Designing a minibinder for the UPF0102 protein COU75_02445

The binder covers a strand near the C-terminus of its target, along with neighbouring loops and parts of two helices. That target is the UPF0102 protein COU75_02445 from Candidatus Peregrinibacteria, or possibly one domain of it. All structures and binding effects here are model predictions, so experiments might show something different.

Target sequence: MNHISVGKHGEALAVAYLRGIDYKIYRRNIRLGRDEIDIIAYDTIQRTLVFVEVKTRSRFDADFLPALGLTPRKKRALKRAAWKWMKDHEYDAPWRIDGIFVIGSKVFRHIRQMQ

Starting binder, 74 residues: MKKLSPEAKELLELFKNGGEIIDENTNAMYYIEEKNGKNSLIAKTSKVTLKAEFEDDQISKVFRRLMKKIESLQ

This is the structural model for those sequences.
């Protein structure tokens, strides 16, 4: 049975991972029109707002490359959503987009500054 | 040569924009260093730092080679 979907399980793991490396979690599952942001967090060490995409797989994939696994369309959508959120909240300080990749029950890979 | 695999293009775009890859299996961080017109891929853990020069079309092979080398040192 899988109704707390694999995606929600992966998101919870990503949140725990981020908290473990001193990120502060601001929001989860934000919808901005047609665009979505999985996690909005703050890297307290680098003092940077971080928009996080979480990608979950049930098992290791032999083609785990390309390193990011995001299409150009998805990257553009993430940037669009990030800009809208920052504008709406009058945020004009450092920011970035990260990816977190989950396989099974653990974070497998963290891509920093994916934009 | 101008033909890069999709994988190489993604890795170069990421690294050349200052991106970093953290492999949670080994706690290794990967990034590039550009010096004197040459690119090097860096693999760094708490115990070792490995460095390998690469041409753009070889970055995927070099990345996999460094990952395997880091795993062997664990």
């Amino acid at each position: 049975m899988n109704h707390i979907s694999v995606g929600k399980h992966g998101e919870a793991l990503a949140v725990a991972y981020l908290r473990g490396i001193d990120y502060k979690i601001y929001r989860r599952n934000i919808r901005l029109g047609r665009d979505e942001i999985d996690i909005i967090a703050y890297d307290t060490i680098q003092r940077t707002l971080v928009f996080v995409e979480v990608k979950t797989r049930s098992r290791f994939d032999a083609d785990f490359l390309p390193a990011l696994g995001l299409t150009p369309r998805k990257k553009r959508a993430l940037k669009r959503a990030a800009w809208k959120w920052m504008k709406d909240h009058e945020y004009d300080a450092p920011w970035r987009i990260d990816g977190i990749f989950v396989i099974g029950s653990k974070v497998f890979r963290h891509i920093r500054q994916m934009q | 040569m101008k033909k890069l695999s999709p994988e190489a293009k993604e890795l170069l775009e990421l690294f050349k924009n200052g991106g970093e890859i953290i492999d949670e299996n080994t706690n290794a961080m990967y990034y590039i260093e550009e010096k004197n017109g040459k690119n090097s891929l860096i693999a760094k853990t708490s115990k070792v730092t490995l460095k390998a020069e690469f041409e753009d079309d070889q970055i995927s092979k070099v990345f996999r080679r460094l990952m395997k080398k880091i795993e062997s040192l664990q």

Every swap is made in the binder, and each mutant is compared with the template, the best design up to that point.

1. What does L14H do in the binder's first helix? Computed binding goes down. L14 rests against target I111, while histidine reaches target L68 and M114 as well, and binder I22 stops packing against target H110. A polar ring probably suits this hydrophobic patch less well than leucine, despite its wider reach.

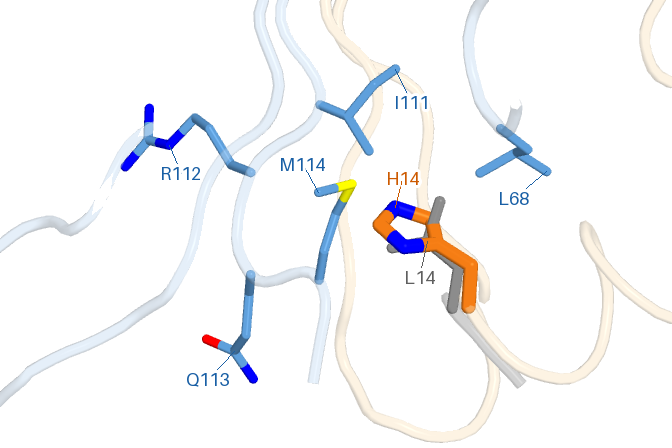
L14H near target L68, I111 and M114, with the old side chain gray, the new one orange and target residues blue. In every panel, a dashed line is a polar contact in that particular model; some don't hold up in repeat predictions, and the text doesn't count them.

2. How does D23M, in the binder's first strand, compare? It is inferior by the score. D23 only grazes target F108, whereas methionine lies against both F108 and R109. The added contact does not explain the loss, though an acid may be a better neighbour for the positively charged R109.

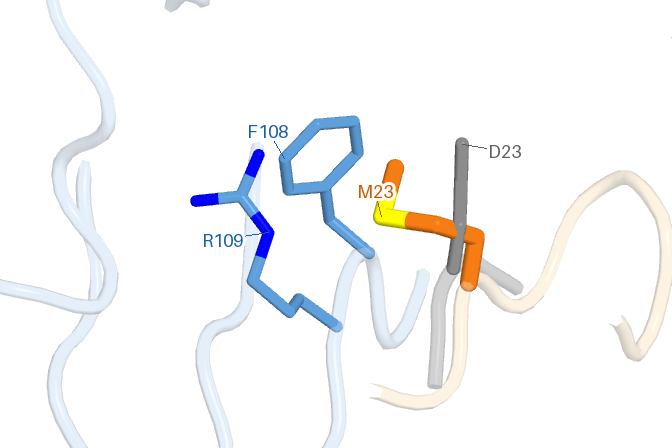
D23M beside target F108 and R109.

3. What happens with E10K+G18A, in and just after the first helix? The predicted effect is strongly negative, and the mutant has no reliable placement on the target. In the template, E10 brushes target residues A67 to L70, and G18 brushes target Q113. Either reversing a charge or stiffening a glycine loop could be responsible.

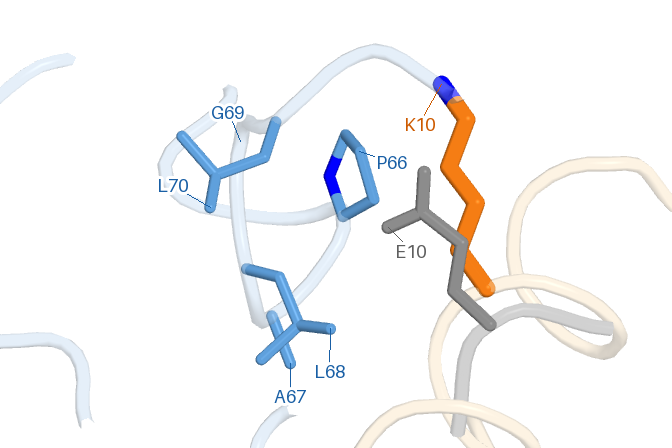
E10K overlaid on the template's pose, near target P66 to L70.

4. And E10Q by itself? This swap is predicted to be harmless, leaving the template in place. The glutamate's faint contact with the target loop shrinks to a brush with G69. Glutamine keeps a similar size and stays polar, so the negative charge appears dispensable in this template.

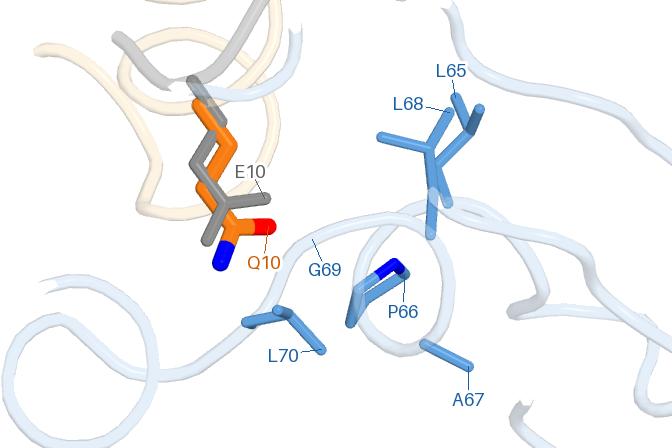
E10Q alongside target L65 to L70.

5. How does I22L+R64W fare, changing the first strand and second helix? It is predicted to diminish binding sharply. L22 keeps the backbone hydrogen bond to target H110 but loses isoleucine's packing against H110 and R112, and binder I21 loses contact with target R109. W64 touches target L65, as arginine did. Looser strand packing is a plausible cause, but the bulky tryptophan may contribute.

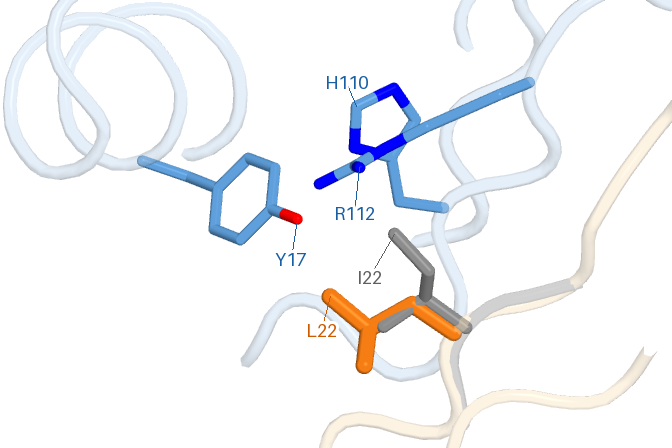
I22L with target Y17, H110 and R112.

6. What follows from E20Y in the first strand? Computed binding goes down steeply. E20 holds target R112 through both a backbone hydrogen bond and a salt bridge. Tyrosine retains the backbone bond, packs against the arginine and hydrogen-bonds to it, but cannot pair with its charge. Small packing changes occur elsewhere too, yet the missing salt bridge is the likeliest explanation.

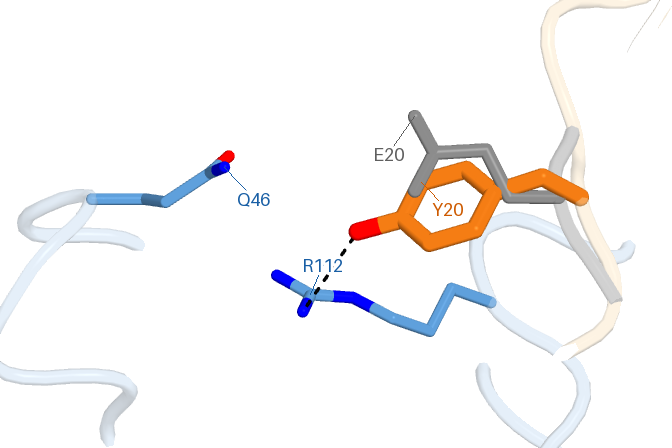
E20Y near target Q46 and R112.

7. What is the effect of E7Q+N17Y, both in the first helix? The pair is predicted to be very harmful, and no dependable binding arrangement emerges. In the template, E7 lies against target L65 and N17 makes a backbone hydrogen bond to target Q113. Tyrosine is the more drastic change and might crowd its site, but neither swap is tested alone.

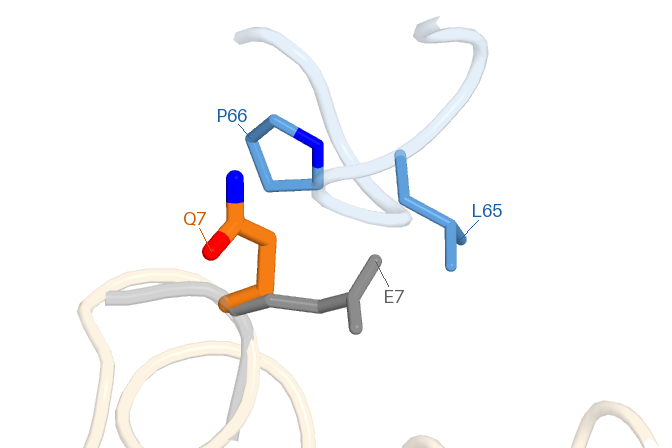
E7Q superimposed on the template's pose, beside target L65 and P66.

8. How does I21L+E24W perform, in the first strand and the following loop? This mutant is far inferior by the score, and its position on the target is uncertain. I21 ordinarily packs against target R109 and I111. E24 sits against target Y17, V107 and F108, hydrogen-bonding to Y17 and the F108 backbone. Leucine's different branching or tryptophan's bulk could spoil this fit.

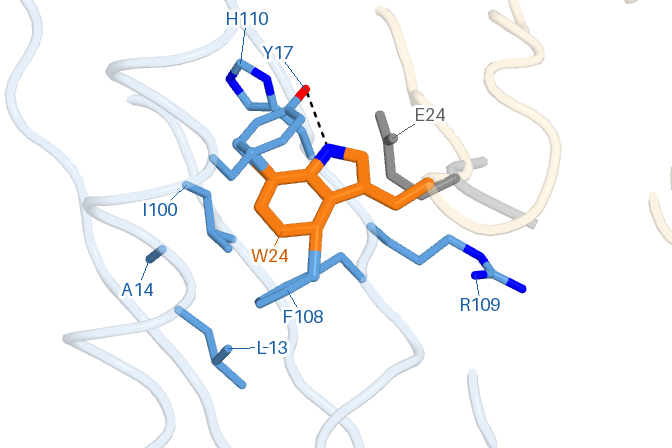
E24W among target Y17, I100, F108, R109 and H110.

9. What about E7D+L14F, along the first helix? The predicted effect is negative. The shorter D7 touches target P66 instead of L65, while F14 meets target I111 as leucine did. Binder E13 loses its salt bridge to target K75, which suggests that one or both swaps shift the helix slightly.

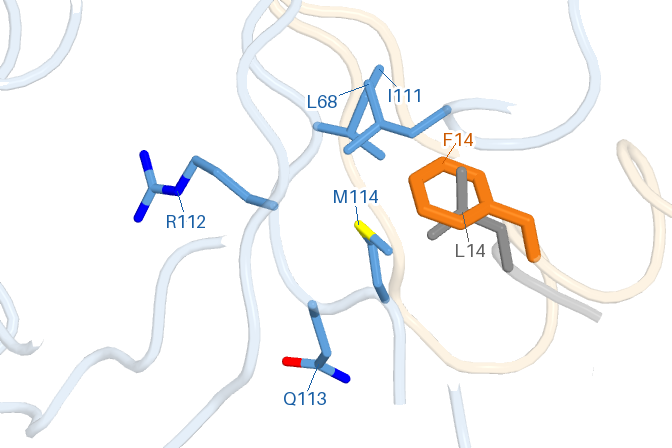
L14F near target L68, I111 and M114.

10. What does E10L do? It is predicted to diminish binding severely, leaving no trustworthy model of the complex. E10's light contacts with target A67 to L70 do not account for so large an effect. Since glutamine is tolerated here, the position may need a polar side chain more than a charge.

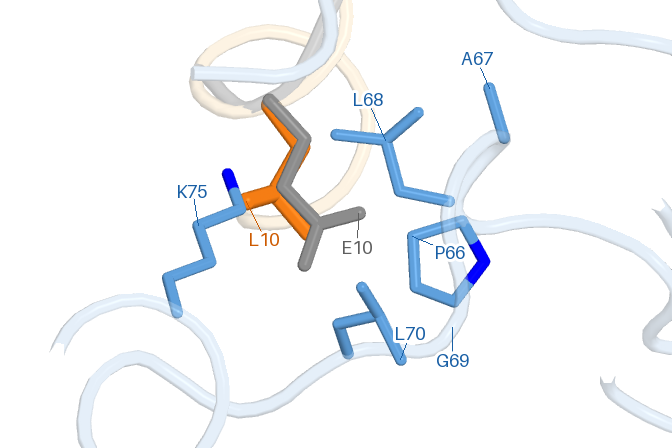
E10L laid over the template's pose, with target P66 to L70 and K75.

11. How does I21P+E24S turn out? Computed binding goes down drastically, and the binder cannot be placed with confidence. Proline within a strand tends to disrupt its geometry, and here it falls between binder E20 and I22, whose backbones pair with target R112 and H110 in the template. Serine also offers less surface than glutamate to target Y17, V107 and F108, so either swap could matter.

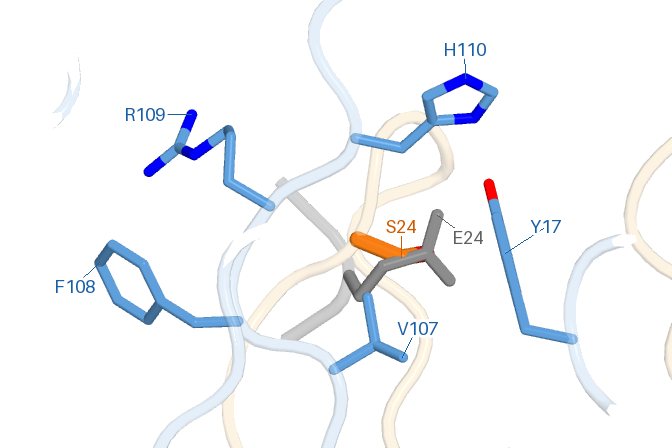
E24S beside target Y17 and V107 to H110.

12. What results from E20D+R64K? The mutant is superior by the score and becomes the template. D20 keeps the backbone hydrogen bond and salt bridge to target R112 and now packs against it too. K64 lacks arginine's steady contact with target L65. Binder L14 gains contact with target M114, while I22 loses its packing against target H110. The shorter acid may hold R112 more snugly, although the two swaps cannot be judged separately.

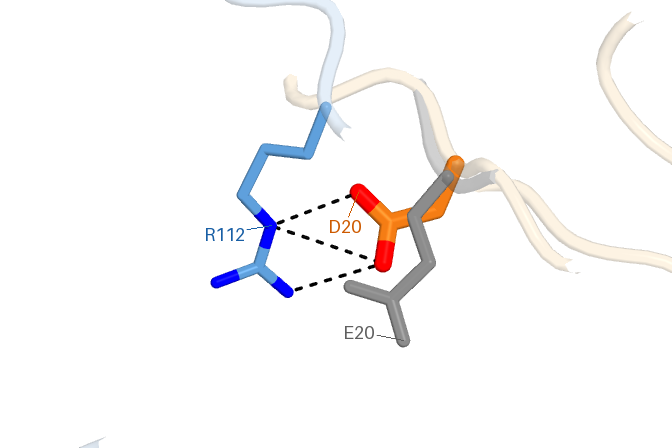
E20D next to target R112.

13. How does E7K+L11R affect the first helix's fit? It is predicted to be highly harmful, with no convincing docked structure. In this template E7 touches target L65, and L11 has no lasting target contact. Two new positive side chains might disturb the helix or its approach to the target, but the contacts do not settle the cause.

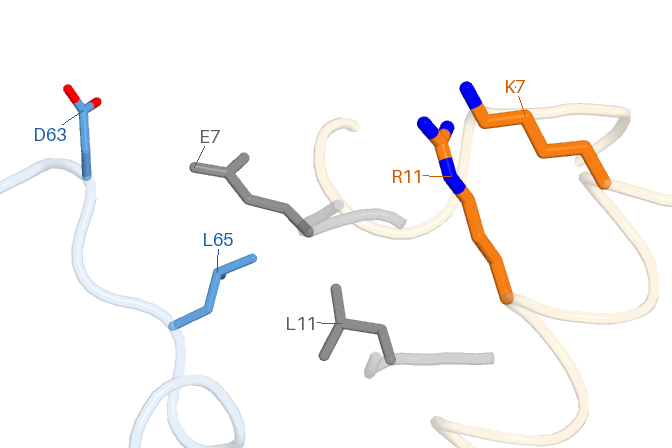
E7K+L11R overlaid on the template's pose, near target D63 and L65.

14. What does E24P do in the loop after the first strand? It is predicted to boost binding and is carried forward into the template. Proline gives up the hydrogen bonds to target Y17 and the F108 backbone but still packs against Y17, V107 and F108. Binder D23 now lies against target R109 and forms a salt bridge with it. The rigid ring may suit this hydrophobic patch while orienting the neighbouring acid.

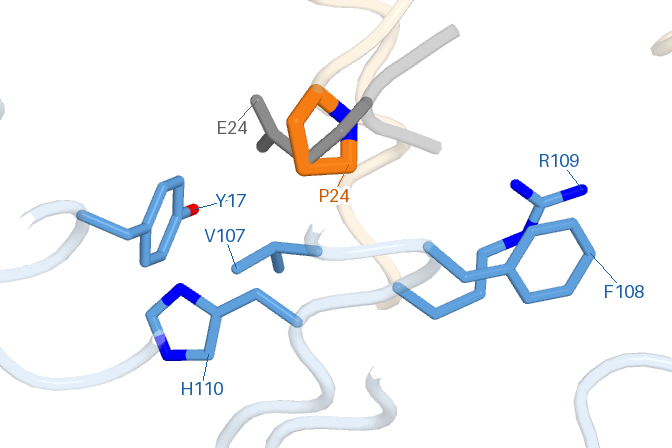
E24P with target Y17, V107, F108 and R109.

15. How does M29E, in the second strand, compare? Computed binding stays about level, so the template is retained. Methionine only skims target R112, whereas glutamate forms a salt bridge with it. Because binder D20 already pairs with that arginine, a second acid may add little.

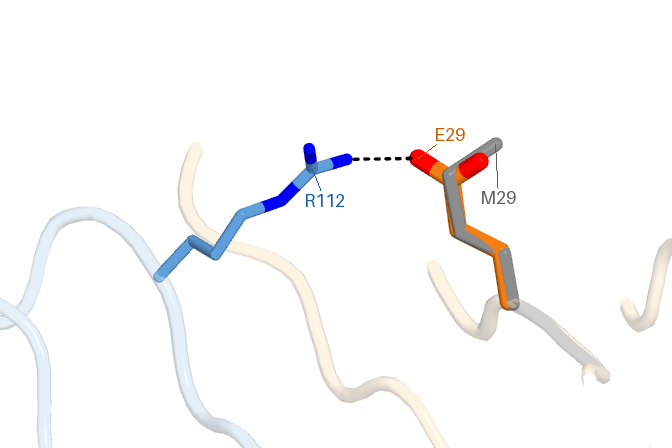
M29E beside target R112.

16. What happens with I21T? The predicted effect is strongly negative. Isoleucine packs against target I111, while threonine makes only glancing contact with target R109, H110 and I111. Threonine keeps the branching that suits a strand but is smaller and polar, so the loss probably reflects missing hydrophobic packing.

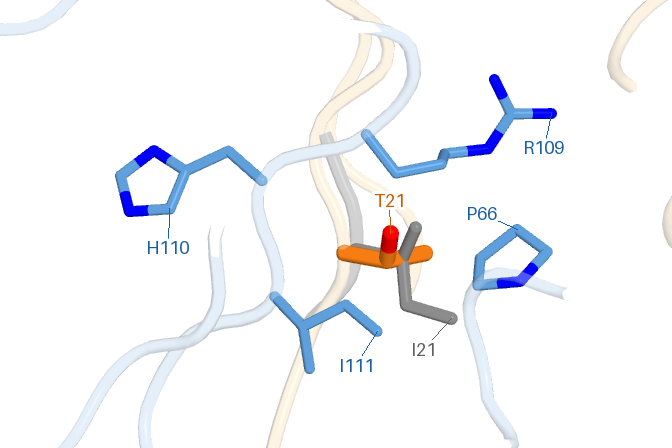
I21T near target P66, R109, H110 and I111.

The best design overall carries E20D+E24P+R64K. Its predicted binding is far better than that of the starting binder, and its interface is modelled with confidence.

Final sequence: MKKLSPEAKELLELFKNGGDIIDPNTNAMYYIEEKNGKNSLIAKTSKVTLKAEFEDDQISKVFKRLMKKIESLQ

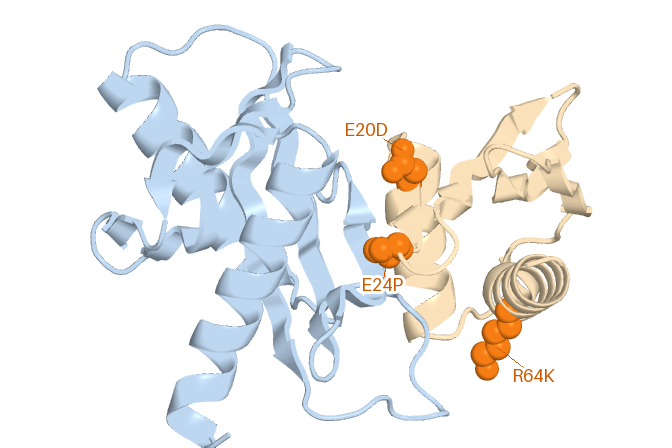
The whole final complex, with the target pale blue, the binder pale orange and side chains that differ from the start as orange spheres.

For this target, the predictions favor a binder strand whose backbone pairs with target R112 and H110 through positions 20 and 22. They favor acids at binder positions 20 and 23, facing target R112 and R109, and a proline at 24 against target Y17, V107 and F108. Target I111 appears to want aliphatic partners, supplied by binder I21 and L14, with L14 also reaching target M114. Isoleucine remains the safer choice at 22, though it is never swapped alone.

Along the first helix, the predictions favor a polar residue at 10. In the final model, binder E10 and E13 both form salt bridges with target K75, N17 hydrogen-bonds to target Q113 and Q115, and E7 rests on target L65, as does K64 from the second helix. The swaps to avoid most clearly are leucine at 10, histidine at 14, tyrosine at 20, threonine at 21 and methionine at 23, each predicted to be harmful on its own. Extra contacts alone do not ensure better computed binding.